Side-chain substitutions in a minibinder against molybdopterin-guanine dinucleotide biosynthesis protein A

The target, from Rhodospirillales, possibly a single domain of the protein: MAETLEKTETMALGVVLERRRSHSPWQDWTWRPVAVIPGAPPVKGGWRRLREGDDWAHFHAATVPLELYRADTEGYRLNLSQDPPRLWVALRPDDAAEPGALVPFFVTASAHECEVYQISGHETVETVPMPPEVLALVRDFVDQHHVDVPFEKRERKRHHPDGPRRPGPDRTPDR

The starting binder, 78 residues long: GLRRRLRSNLRRLERIRAAEPSPETRRELREVVRDVLIIIMRRPAFQPDAALIAQLFDDGDDAGAVQAAIIAVRALLR

Predicted complex (target, then binder):
Amino acid sequence: MAETLEKTETMALGVVLERRRSHSPWQDWTWRPVAVIPGAPPVKGGWRRLREGDDWAHFHAATVPLELYRADTEGYRLNLSQDPPRLWVALRPDDAAEPGALVPFFVTASAHECEVYQISGHETVETVPMPPEVLALVRDFVDQHHVDVPFEKRERKRHHPDGPRRPGPDRTPDR
Amino acid sequence: GLRRRLRSNLRRLERIRAAEPSPETRRELREVVRDVLIIIMRRPAFQPDAALIAQLFDDGDDAGAVQAAIIAVRALLR
């Protein structure tokens, strides 16, 4: 009955990378994620070129699952209070695609889940705007599963140096 | 109105998703994709959706185009 504590919600997200001409003598191109697209199919047979301009191009480079966990609803609430909410995209080098290219392998709606990738190593973490489809999903998930912990919410007024303080007893909308 | 147009497109996309592929369903998909793209391409938050949907259709990935379009239209109807 209460197995929703471990239940996940999932949504496939196509990750869009922007290739832009570089001014560096070390490489011709820079790469970064610029968007995610809910409902994108898996990438087969190479990256799908989407749009381009004079010095840039956008590619559908990977489709990765966004997974929402009930244990992480606090992180989702903190994110939803940002203007705008973000998604974190983890990438690693993939020279097989192009020299210097990155391949997305992980996406999350919670900054805490990407902290291990931000410390060190070969992975890069970047943010993209949370699209409306994901915003609706995350908001519904938080509304359904988040339970405030009342005994600590008020004393921690200035607890977080990096992010906005999340209001503790926000009335969770009933559905 | 716009909501009726979106609901009509959604019903057509769902029907196409359920149907077996055929030249007739491909022709209907082209019409629906065009109408959806007209609606969403002027909305900055849906620009990436528009680009992907168009490219999936041009590449012949009708199932991918249908699914991405459904999700975009549902988001607009909320």
């Amino acid at each position: 009955m209460a197995e929703t504590l471990e239940k996940t919600e999932t949504m496939a997200l196509g990750v869009v990378l922007e290739r832009r001409r570089s001014h560096s003598p070390w490489q011709d191109w820079t790469w970064r994620p610029v968007a995610v697209i809910p409902g994108a199919p898996p990438v087969k047979g190479g990256w799908r070129r989407l749009r381009e301009g004079d010095d840039w191009a956008h590619f559908h480079a990977a489709t990765v699952p966004l997974e929402l966990y009930r244990a992480d609803t606090e992180g989702y609430r903190l994110n939803l209070s940002q203007d705008p909410p973000r998604l974190w995209v983890a990438l690693r080098p993939d020279d097989a695609a192009e020299p210097g290219a990155l391949v997305p392998f992980f996406v999350t709606a919670s900054a805490h889940e990407c902290e291990v990738y931000q410390i060190s190593g070969h992975e890069t973490v970047e943010t993209v705007p949370m699209p409306p489809e994901v915003l609706a999903l995350v908001r519904d998930f938080v509304d359904q599963h988040h339970v405030d912990v009342p005994f600590e919410k008020r004393e921690r007024k200035r607890h977080h140096p990096d992010g906005p303080r999340r209001p503790g007893p926000d009335r969770t909308p009933d559905r | 109105g716009l909501r009726r147009r979106l609901r009509s497109n959604l019903r057509r996309l769902e029907r196409i998703r359920a149907a077996e592929p055929s030249p007739e369903t491909r022709r209907e998909l082209r019409e629906v994709v065009r109408d959806v793209l007209i609606i969403i391409m002027r909305r900055p938050a849906f620009q990436p959706d528009a680009a992907l949907i168009a490219q999936l259709f041009d590449d012949g990935d009708d199932a991918g185009a249908v699914q991405a379009a459904i999700i975009a239209v549902r988001a607009l109807l909320r």

The site centers on a largely nonpolar stretch of the target, Ile37 to Pro41. On one side lies a strand bearing Arg48, Leu50 and Arg51, and on the other a helix bearing Pro132, Glu133 and Asp140. The binder covers this surface with helices 3 and 4. All structures and binding effects described here are computed predictions, not experimental findings.

The first design is A68N+R78Y. Binder Ala68, in helix 4, grazes target Pro38 and Gly39, while the terminal Arg78 rests on target Ala136 and forms a salt bridge with Asp140. Binding is predicted to be looser than at the start, and no reliable pose emerges. Losing the charge pair is a plausible cause, though the two substitutions cannot be separated.

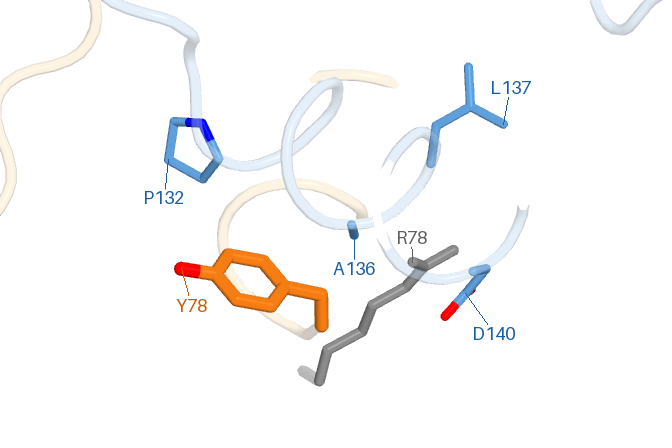
R78Y overlaid on the earlier pose near target Ala136 and Asp140, with the old side chain gray, the new one orange and target residues blue. These views use one predicted model apiece and draw its polar contacts as dashes; some don't hold up in repeat predictions, and the text doesn't count them.

A68I+I71L changes the same alanine together with binder Ile71, which lies against target Pro38 and Glu133. The interface is predicted to become much stronger, and both substitutions are kept. Ile68 reaches target Ile37, Gly39 and Ala40, while Leu71 stays on Pro38. The larger nonpolar side chain at 68 probably fills space that alanine leaves empty, although the gain belongs to the pair.

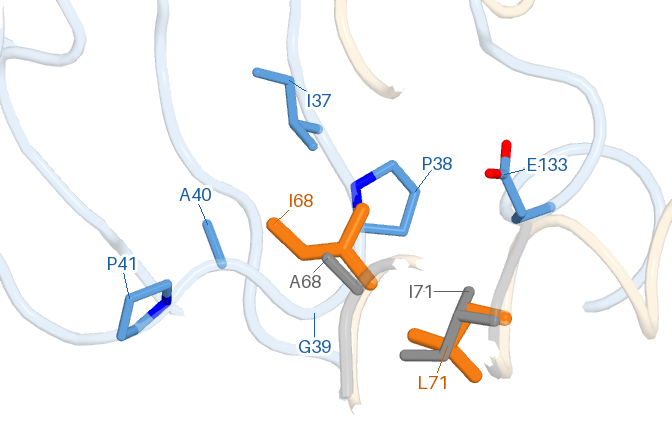
A68I+I71L beside target Ile37, Pro38, Gly39, Ala40 and Glu133.

I38P replaces an isoleucine in binder helix 2 that has no lasting contact with the target. The modeled complex is greatly stabilized, and the substitution is carried forward. Proline makes no steady contact either, but binder Gln55 gains a hydrogen bond to the backbone of target Arg49, and binder Ala51 moves from target Arg51 to Leu50. Proline may alter how the helices settle, though local contacts do not explain the gain.

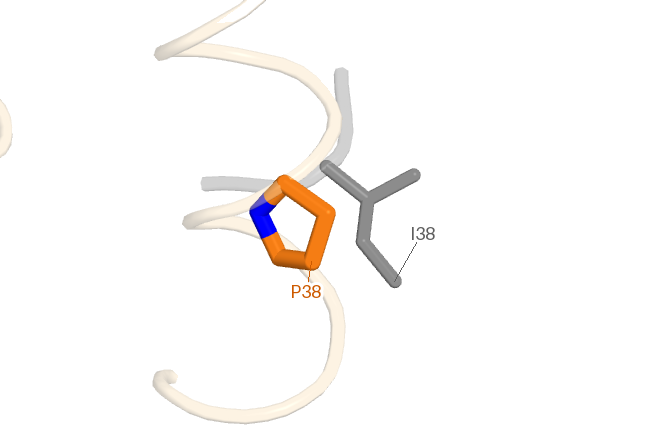
I38P in the binder, with no target residue near enough to draw.

L56W+A75G alters both contact helices. Binder Leu56 touches target Pro41 and Arg48, and binder Ala75 sits on target Pro132 and Glu133, with a backbone hydrogen bond to the latter. Predicted engagement fades sharply, leaving no dependable pose. Tryptophan may crowd its neighbors, and glycine may loosen helix 4.

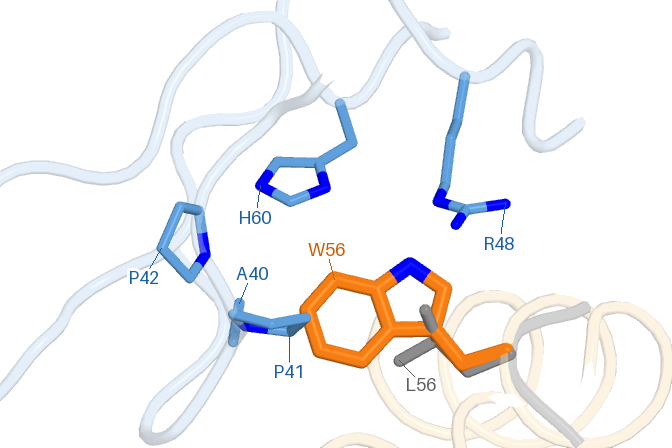
L56W overlaid on the earlier pose near target Pro41, Arg48 and His60.

L56Y+I68W puts aromatic rings in place of binder Leu56, on target Pro41 and Arg48, and binder Ile68, on target Ile37 and Ala40. The design is expected to bind far more loosely than the best design so far. It cannot be placed with confidence, perhaps because the rings exceed the room around the target loop.

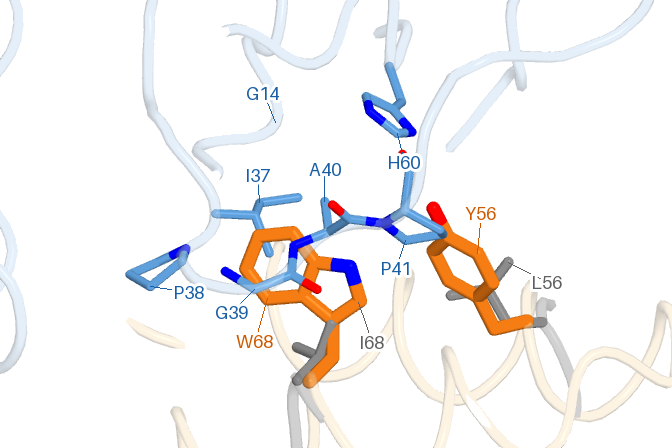
L56Y+I68W overlaid on the earlier pose around target Ile37 to Pro41 and His60.

D49W+A75H enlarges binder Asp49, which touches target Ile37, and binder Ala75, next to target Pro132 and Glu133. The computed interface becomes much weaker. Trp49 reaches target Ile37 and Pro38, and His75 keeps the alanine's neighbors, but binder Pro48 leaves target Ile37 and binder Gln55 loses its backbone bond. The added bulk seems to disturb contacts elsewhere.

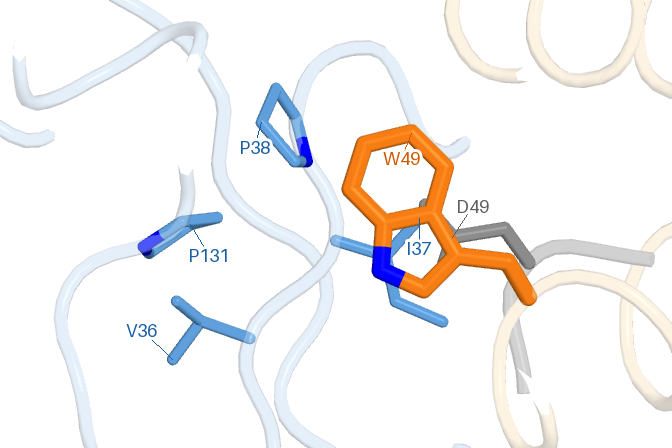
D49W beside target Val36, Ile37, Pro38 and Pro131.

A51L lengthens a helix 3 alanine that rests on target Leu50. In the model, the complex is strongly destabilized. Leucine meets target Arg51 instead, the pose shifts, and binder Gln55 lets go of the target Arg49 backbone. The side chain apparently does not fit the existing arrangement.

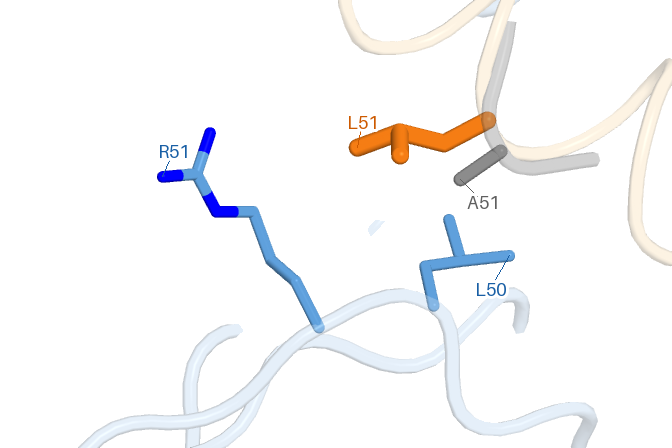
A51L beside target Leu50 and Arg51.

A51I offers target Leu50 a different branched shape in place of that alanine. Engagement is predicted to fall steeply. Isoleucine touches both target Leu50 and Arg51 with no loss elsewhere, so the contacts leave the result unexplained.

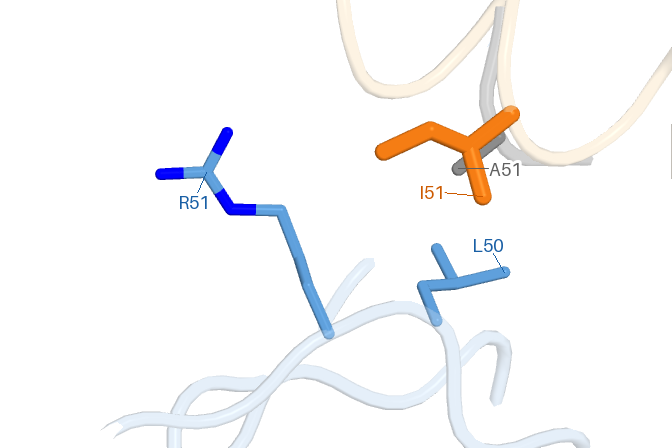
A51I beside target Leu50 and Arg51.

A51E+L52Q changes binder Ala51, on target Leu50, and binder Leu52, nestled among target Ile37, Leu50 and His60. Predicted binding is far looser, with no trustworthy pose. Polar groups on this mostly nonpolar patch would probably give up water without finding good partners.

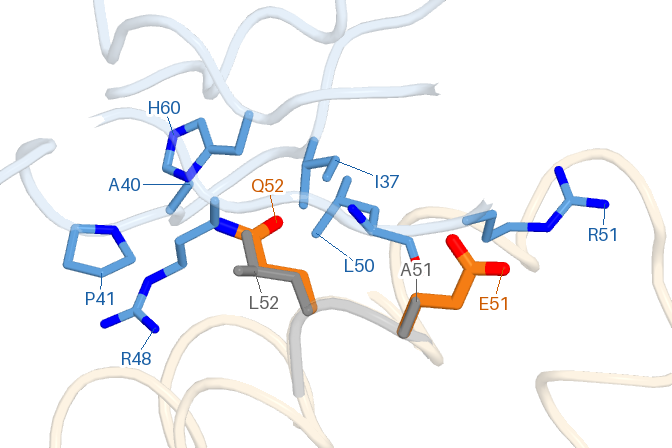
A51E+L52Q overlaid on the earlier pose near target Ile37, Leu50, Arg51 and His60.

Q67R+L71I acts on helix 4, where Gln67 touches target Gly39 and Leu71 now touches target Pro38 and Glu133. The interface is expected to weaken greatly. Arg67 adds a hydrogen bond to the target Gly39 backbone, and Ile71 keeps the leucine's partners. However, binder Gln55 and Ala75 lose their hydrogen bonds, which may outweigh the new one.

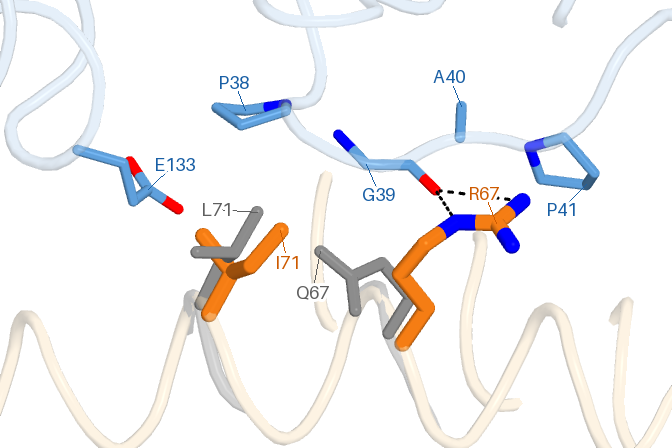
Q67R+L71I beside target Pro38, Gly39 and Glu133.

D49K+Q55G reverses the charge of binder Asp49, beside target Ile37, and removes the glutamine side chain that bonds to target Arg49. The modeled complex is destabilized. Lys49 gains a salt bridge with target Glu133 and a hydrogen bond to the Pro38 backbone, while the Gly55 backbone bonds to target Arg48. Exchanging glutamine for a flexible glycine within a helix may cost more than these contacts return.

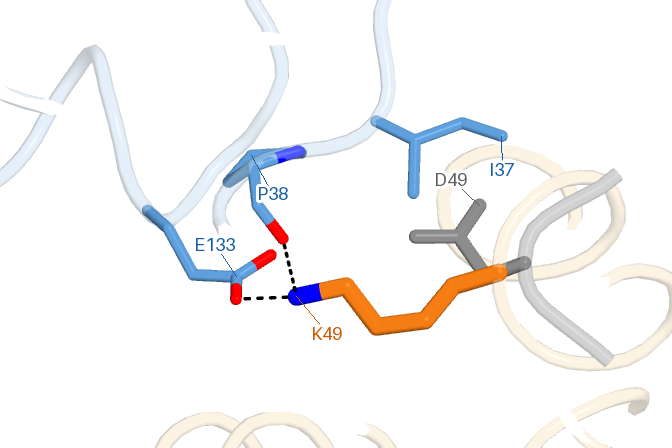
D49K beside target Ile37, Pro38 and Glu133.

D49S+A51I shrinks binder Asp49, on target Ile37, and enlarges binder Ala51, on target Leu50. Predicted engagement intensifies, and this becomes the best design so far. Ser49 only brushes the target, Ile51 spans target Leu50 and Arg51, and binder Ala45 and Phe46 gain contacts with target Pro132 and Glu133, respectively. Since A51I alone fares badly, serine makes the difference in this setting, perhaps by removing a negative charge near target Glu133 and letting helix 3 settle. Whether isoleucine itself helps remains unknown.

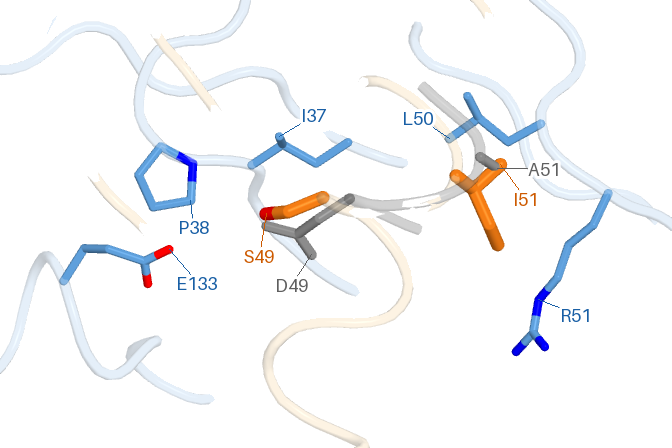
D49S+A51I among target Ile37, Pro38, Leu50, Arg51 and Glu133.

L71I alone replaces a binder leucine that now contacts target Met11 and Pro38. Predicted binding is about the same, and leucine stays. Isoleucine trades target Met11 for Glu133 while keeping Pro38. This tolerance hints that A68I and Q67R drive the outcomes of their earlier pairs, although the backgrounds differ.

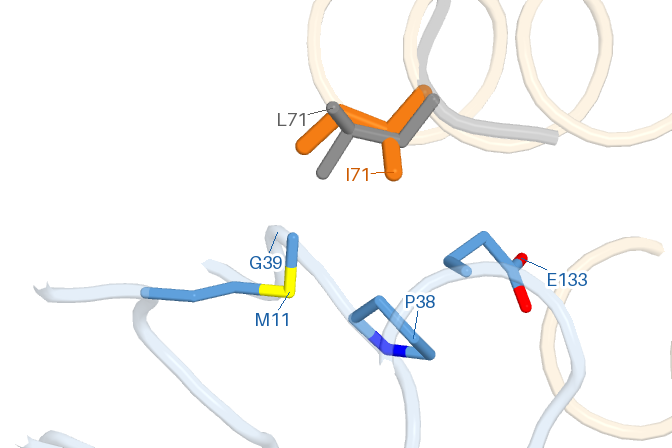
L71I beside target Met11, Pro38, Gly39 and Glu133.

L56W, now by itself, replaces the binder leucine resting on target Pro41. The computed interface becomes weaker. Tryptophan touches target Pro41 and Arg48, but binder Leu52 loses target Arg48 and Leu50, and binder Gln55 loses a hydrogen bond to that arginine. The ring probably makes its contacts at its neighbors' expense.

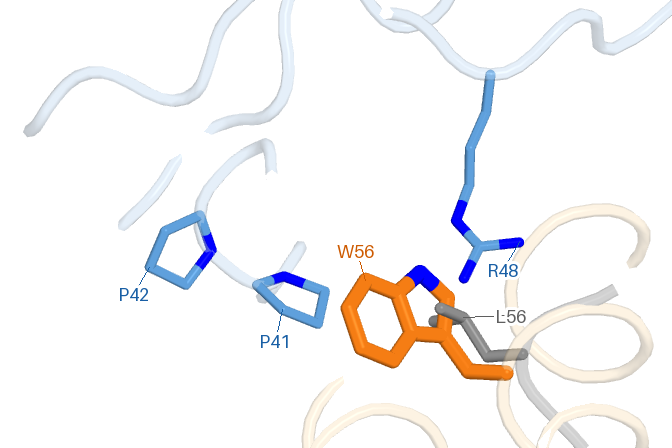
L56W beside target Pro41, Pro42 and Arg48.

A72G removes a helix 4 methyl group that scarcely reaches target Glu133. The modeled complex is essentially unaffected, and alanine is retained. Glycine makes the same marginal contact, suggesting that this position contributes little.

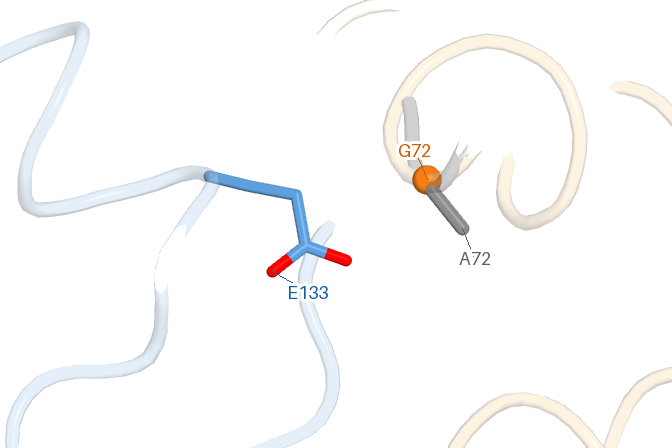
A72G beside target Glu133.

The best design overall carries I38P+D49S+A51I+A68I+I71L and is predicted, with a confident interface, to bind far better than the start: GLRRRLRSNLRRLERIRAAEPSPETRRELREVVRDVLPIIMRRPAFQPSAILIAQLFDDGDDAGAVQIAILAVRALLR

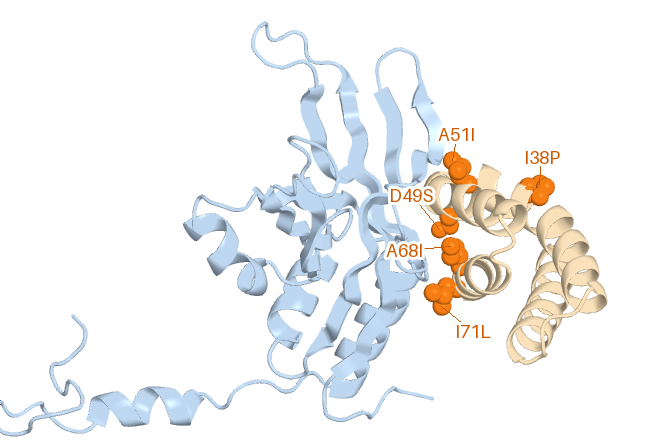
The final complex, with the target pale blue, the binder pale orange and side chains that differ from the start as orange spheres.

The predictions favor a center of medium-sized aliphatic side chains: binder Leu52 and Ile68 around target Ile37, binder Leu56 on target Pro41, and leucine or isoleucine at 71 on target Pro38. Polar contacts flank it, with binder Gln55 hydrogen bonding to the target strand, and binder Asp59 and Arg78 pairing with target Arg48 and Asp140, respectively. The predictions also favor proline at binder position 38 and a small, neutral serine at 49, the only setting in which isoleucine at 51 fares well.

They disfavor tryptophan at binder position 56 and enlarging 51 while Asp49 remains. Paired substitutions argue, less directly, against polar side chains at 52 and 68, large rings at 49 and 68, and replacing binder Gln55, Gln67, Ala75 or Arg78.